# Nanobody variants against a cystatin domain-containing protein

The target is a cystatin domain-containing protein from the IRL clade.

Target sequence: MKFQTLILLTLLLIASVSARKLSSPQAGGYSPIEDINDSHVIEIANFAVTQYDKQSGAKLKLNKVIKGESQVVAGTNYHLTLSAGEGSVSKIYEAVVYEKLWLHFRNLTSFEPAQA

Starting nanobody sequence: EVQLVESGGGVVQPGRSLRLSCAASGFTLSDYFMHWVRQAPGKGLEWIGNIIDGGDTEGNPSLKSLVTISRDDSTNTLYLQMNSLRAEDTAIYYCAREDEDRFARGFDYWGKGTLVTVSS

All structures and binding outcomes described here come from computation, not from experiment.

## G106D

What happens when a glycine in the nanobody's CDR3 loop becomes aspartate?

Prediction: G106D ranks better and becomes the running best. Both residues only graze target A74, so the contacts do not explain the gain. Aspartate may limit the loop's flexibility.

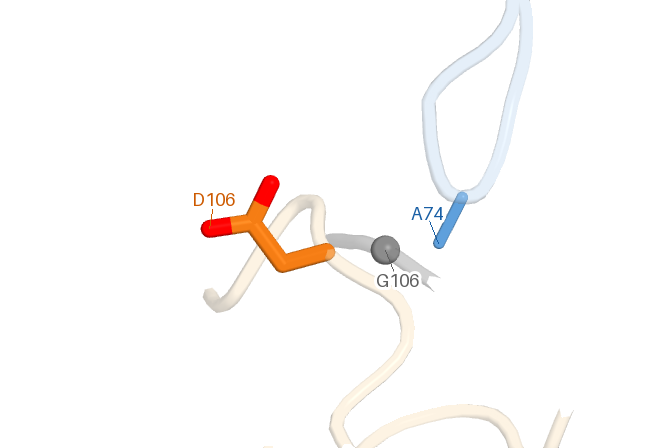
G106D beside target A74, with the old side chain in gray, the new one in orange and the target in blue. Only one of the repeated predictions is pictured each time, with dashes for its possible hydrogen bonds; the text counts only contacts that most of the models share.

## H35A/R105L/Y109G

How do smaller side chains in CDR1 and CDR3 fare?

Prediction: This variant ranks far worse than the running best. Before the change, H35 rests against target W102, while R105 lies against target Y98 and shares a backbone hydrogen bond with target A74. Afterward the nanobody cannot be placed reliably, and no one mutation can be blamed.

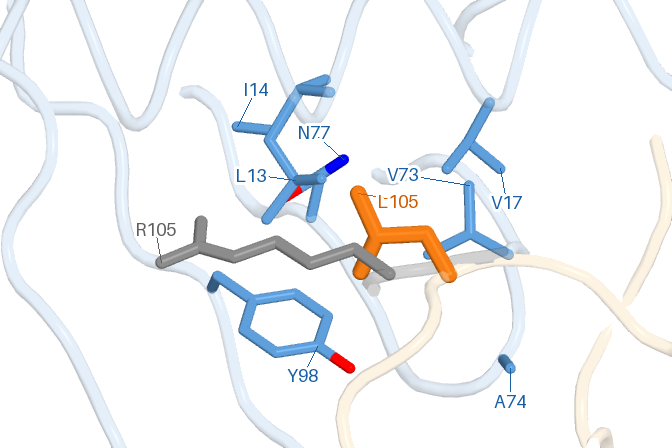
R105L, with target residues including A74, N77 and Y98.

## F33L/F107S/Y109F

What if three aromatic residues in those loops change together?

Prediction: The combination is predicted to weaken binding greatly, leaving no dependable pose. In the running best, F33 contacts target W102 and F107 covers target V73 and A74. Small, polar serine is plausibly a poor cover for that nonpolar patch, though its effect is not isolated.

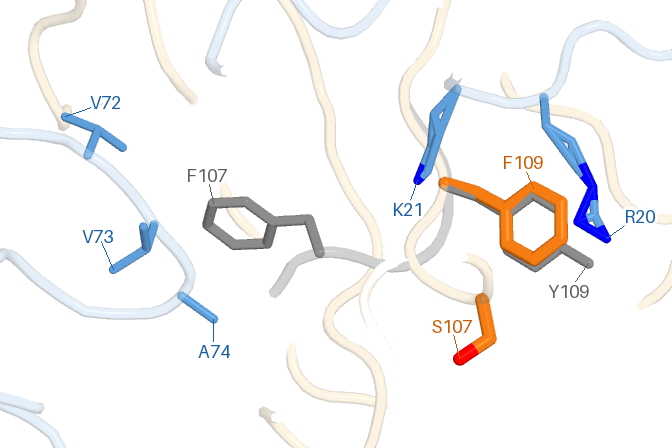
F107S/Y109F overlaid on the earlier pose, near target K21, V73 and A74.

## D108Q

Does it matter if a CDR3 aspartate becomes a longer, neutral glutamine?

Prediction: D108Q is predicted to be very harmful. D108 makes a backbone hydrogen bond with target K21, and the variant's placement is uncertain. Aspartate's charge or shorter reach may help position this stretch of the loop.

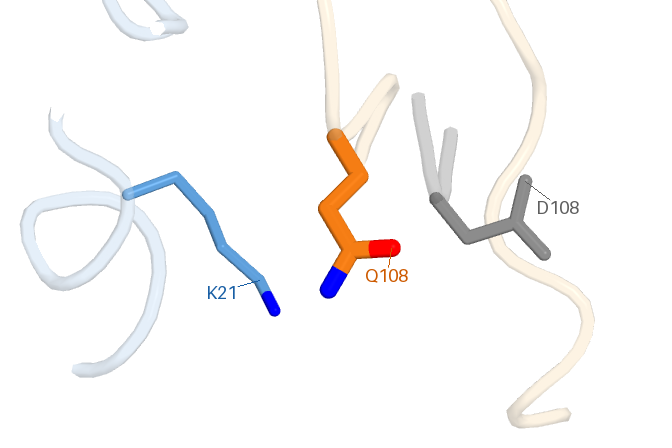
D108Q beside target K21.

## D106V

How does valine compare with aspartate at CDR3 position 106?

Prediction: It is far inferior by the score. The light touch of D106 on target A74 hardly explains why the pose becomes unreliable. Valine branches close to the backbone and may resist a loop shape that glycine and aspartate both allow.

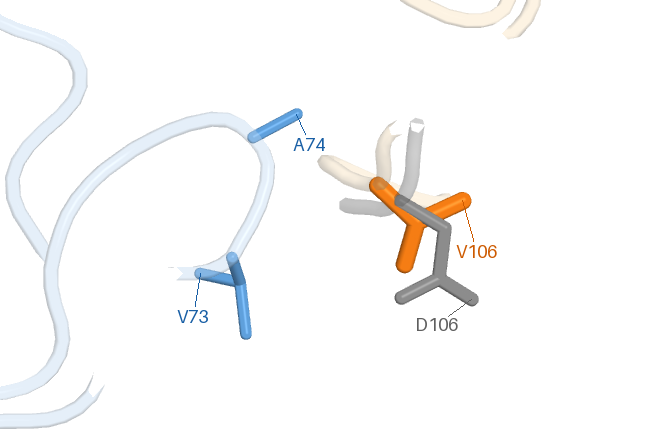
D106V overlaid on the earlier pose, near target V73 and A74.

## L29I/R105Q/D106G

What follows when glycine returns alongside two other loop mutations?

Prediction: The variant ranks far worse, with no clear binding mode. L29, in CDR1, has no consistent target contact, whereas R105 meets target A74 and Y98. The starting design docks with G106, so that reversal probably accounts for only part of the drop.

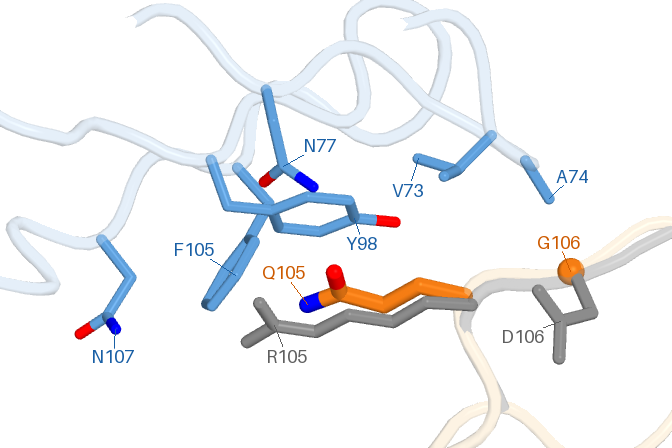
R105Q/D106G overlaid on the earlier pose, near target A74, N77 and Y98.

## F33L/D106S/Y109A

What about removing two aromatic rings and putting serine at 106?

Prediction: These mutations are predicted to impair binding severely. F33 leans on target W102, while D106 and Y109 only brush the target. Losing the F33 ring is a plausible cause, but the variant gives no trustworthy structure to check.

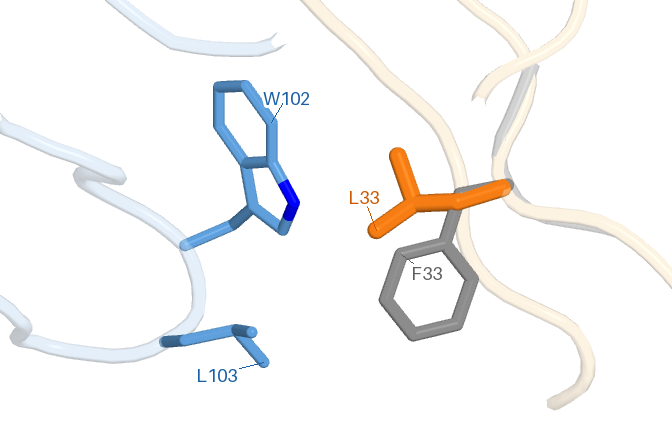
F33L overlaid on the earlier pose, near target W102 and L103.

## H35V/G59W/E98W

How does the nanobody respond to a valine and two tryptophans spread across its three CDRs?

Prediction: It ranks far worse and has no settled pose. In the running best, H35 and E98 both contact target W102, and E98 forms a salt bridge with target K100. Tryptophan cannot supply that charge pairing, though all three mutations may contribute.

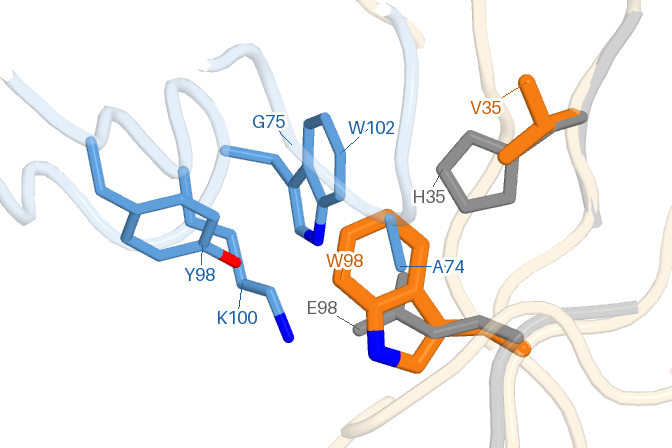
H35V/E98W overlaid on the earlier pose, near target A74, K100 and W102.

## G59I

What does isoleucine do in place of a CDR2 glycine?

Prediction: G59I is predicted to weaken binding sharply. G59 only skims target L101, and the variant cannot be positioned with confidence. The site may lack room for a large side chain or need glycine's backbone freedom.

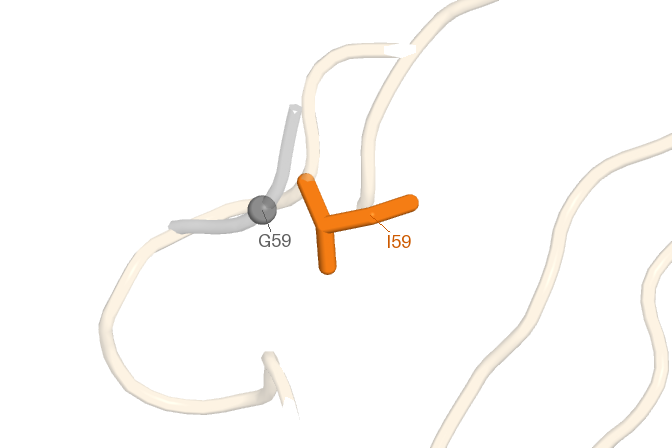
G59I, with no target residue close enough to be drawn.

## N50F/R105Y/D108W

What if three polar residues in CDR2 and CDR3 turn aromatic?

Prediction: The result is far inferior by the score. N50 normally sits against target W102, R105 against target Y98, and D108 by target K21. The new rings may crowd these sites, but the modelled complex is too uncertain to tell.

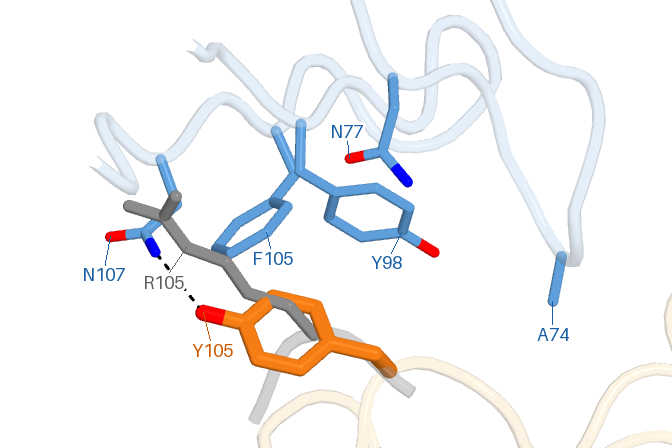
R105Y, with target residues including A74, N77 and Y98.

## E58G/E98M/R105V

What comes of removing three charges from CDR2 and CDR3?

Prediction: Binding is predicted to be much weaker, and no reliable pose emerges. In the running best, E58 lies along target L101 and W102. Glycine has no side chain to offer there, and methionine at 98 cannot form the salt bridge to target K100.

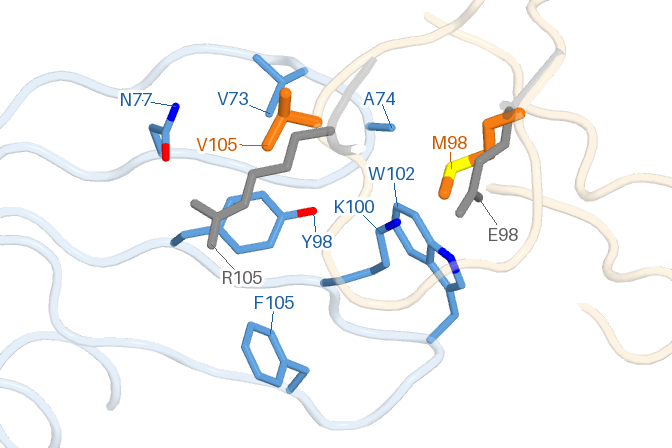
E98M/R105V overlaid on the earlier pose, near target Y98, K100 and W102.

## E98L

How does leucine at CDR3 position 98 fare on its own?

Prediction: E98L ranks far worse, leaving the binding mode unresolved. E98 touches target A74, pairs with target K100 and hydrogen-bonds to target W102. Leucine offers nonpolar surface but neither polar interaction, which suggests that the carboxylate matters.

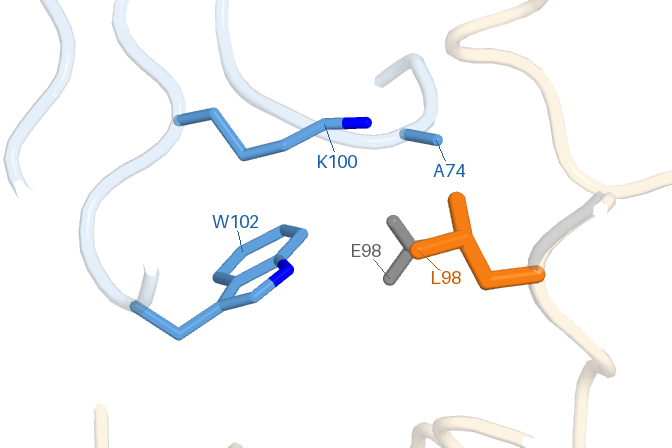
E98L overlaid on the earlier pose, near target A74, K100 and W102.

## F33Y/E58M/Y109G

What is the effect of tyrosine in CDR1, methionine in CDR2 and glycine in CDR3?

Prediction: The trio is predicted to improve binding and joins G106D in the running best. Y33 keeps the contact with target W102, and M58 those with target L101 and W102. Position 109 gives up its faint touch on target K21, and framework L45 loses contact with target P25.

Methionine may suit its nonpolar neighbors better than glutamate does, although the gain belongs to the three mutations together.

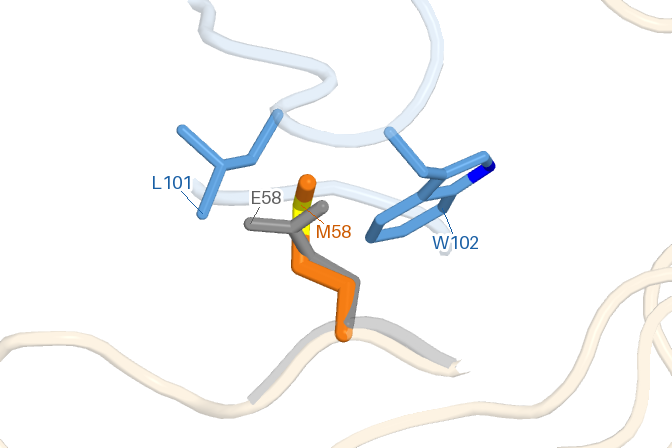
E58M beside target L101 and W102.

## N50I/M58I/E98W

How do two CDR2 isoleucines and a CDR3 tryptophan compare with the new running best?

Prediction: They rank far worse, without a credible pose. All three replaced residues contact target W102, so much of its surroundings changes at once. The charge that pairs with target K100 also disappears.

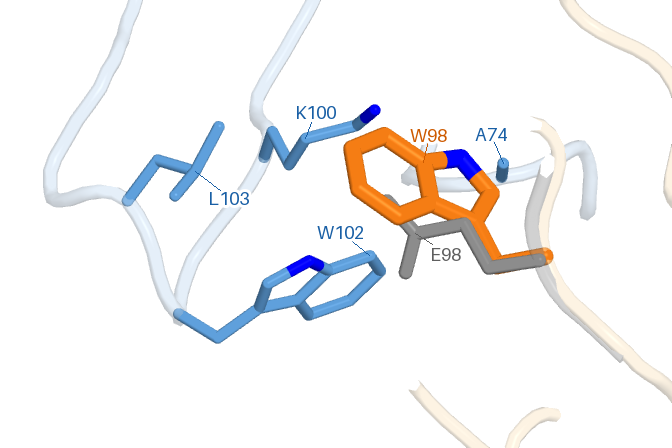
E98W overlaid on the earlier pose, near target K100 and W102.

## N50D/E98R/F107M

What if position 50 turns negative, 98 turns positive and 107 becomes methionine?

Prediction: This set is predicted to be highly harmful, and its placement is doubtful. Arginine would put a positive charge near target K100, where E98 makes its salt bridge. Methionine may also cover target V73 and A74 less well than F107 does.

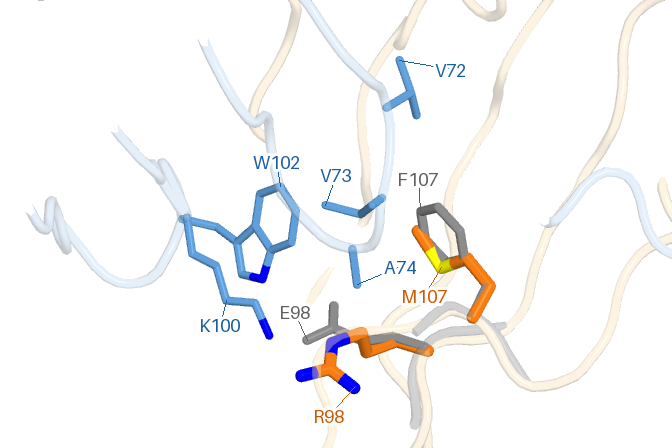
E98R/F107M overlaid on the earlier pose, near target V73, A74, K100 and W102.

## N50S/R105L/F107Y

Where does serine in CDR2, with leucine and tyrosine in CDR3, leave the design?

Prediction: It ranks far worse, and the pose shifts. L105 retains the backbone hydrogen bond to target A74 and the contact with target Y98. Y107 adds a hydrogen bond to the backbone of target V73, and Y33 reaches target L103, but S50 scarcely meets target W102.

Looser packing around that tryptophan may contribute, though the contacts do not clearly explain so large a drop.

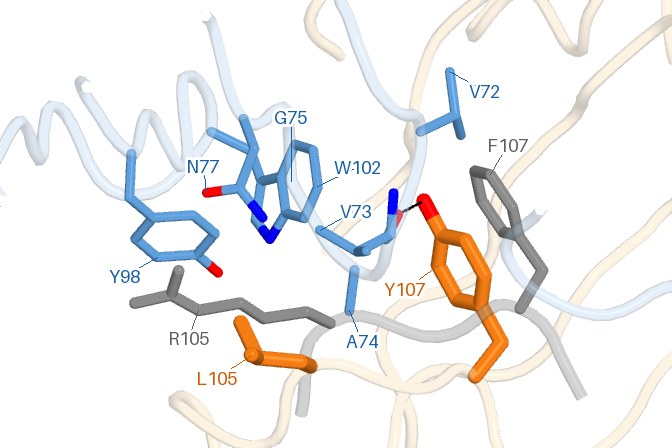
R105L/F107Y, with target residues including V73, A74 and Y98.

## Y33F/G54D/M58Y

What happens when phenylalanine returns to CDR1 and CDR2 takes an aspartate and a tyrosine?

Prediction: The variant is predicted to strengthen binding and becomes the running best. F33 and Y58 both lie against target W102, position 58 no longer rests on target L101, and position 54 still makes no lasting contact.

As the pose shifts, I52 gains contact with target W102 and framework K64 forms a salt bridge with target D38. Either the new ring or these indirect changes could underlie the gain.

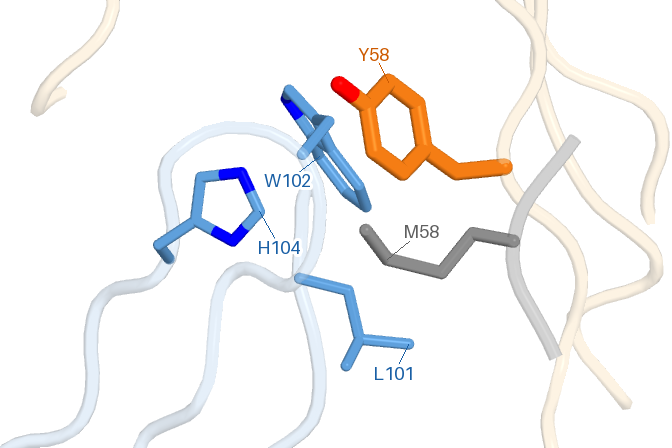
M58Y beside target L101, W102 and H104.

## I52F/R105Y/F107D

What results from adding rings at 52 and 105 while trading the one at 107 for aspartate?

Prediction: The variant is far inferior by the score and has no convincing pose. In the running best, I52 contacts target W102 and R105 contacts target Y98. Aspartate would bring a charge to target V73 and A74, where F107 sits, which is one possible cause.

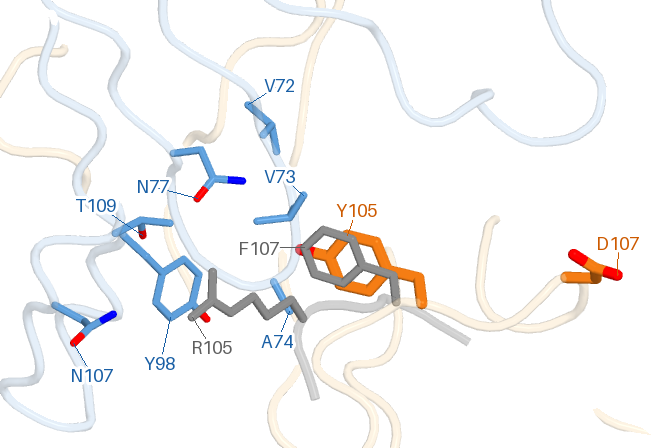
R105Y/F107D overlaid on the earlier pose, near target V73, A74 and Y98.

## G54D/E58Y/G106D/Y109G

The overall best carries these four mutations. It ranks far better than the start, and its interface is predicted with confidence.

Final nanobody sequence: EVQLVESGGGVVQPGRSLRLSCAASGFTLSDYFMHWVRQAPGKGLEWIGNIIDDGDTYGNPSLKSLVTISRDDSTNTLYLQMNSLRAEDTAIYYCAREDEDRFARDFDGWGKGTLVTVSS

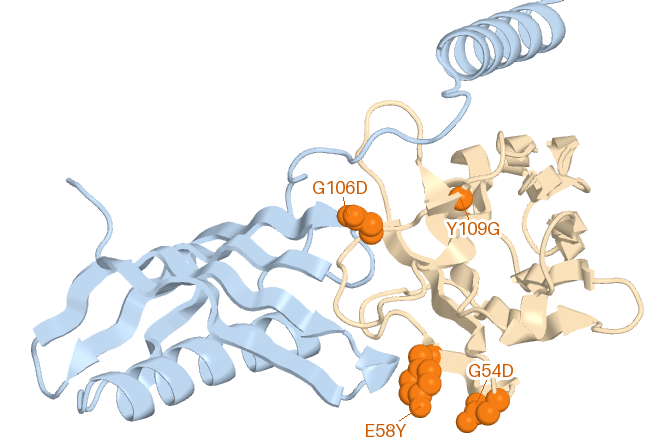
The final complex, with the target in pale blue, the nanobody in pale orange and side chains that differ from the start as orange spheres.

## What this target wants from a binder

The predictions favor surrounding target W102 with nanobody F33, H35, W47, N50, I52 and Y58. The higher-ranking designs have an aromatic residue at 33 and a large, uncharged one at 58. Glutamate at 98 links target W102 and K100, and every variant that replaces it ranks far worse.

Target V72, V73 and A74 take nonpolar partners: framework V37, L45 and W47, plus F107 in CDR3. Nanobody R105 adds a backbone hydrogen bond to target A74 and rests on target Y98. Framework K43 and K64 pair with target E34 and D38, respectively, though no variant tests them.

The predictions also favor aspartate at nanobody positions 106 and 108 and glycine at 59. They argue against valine at 106, bulk at 59 and, less certainly, small polar residues at 107.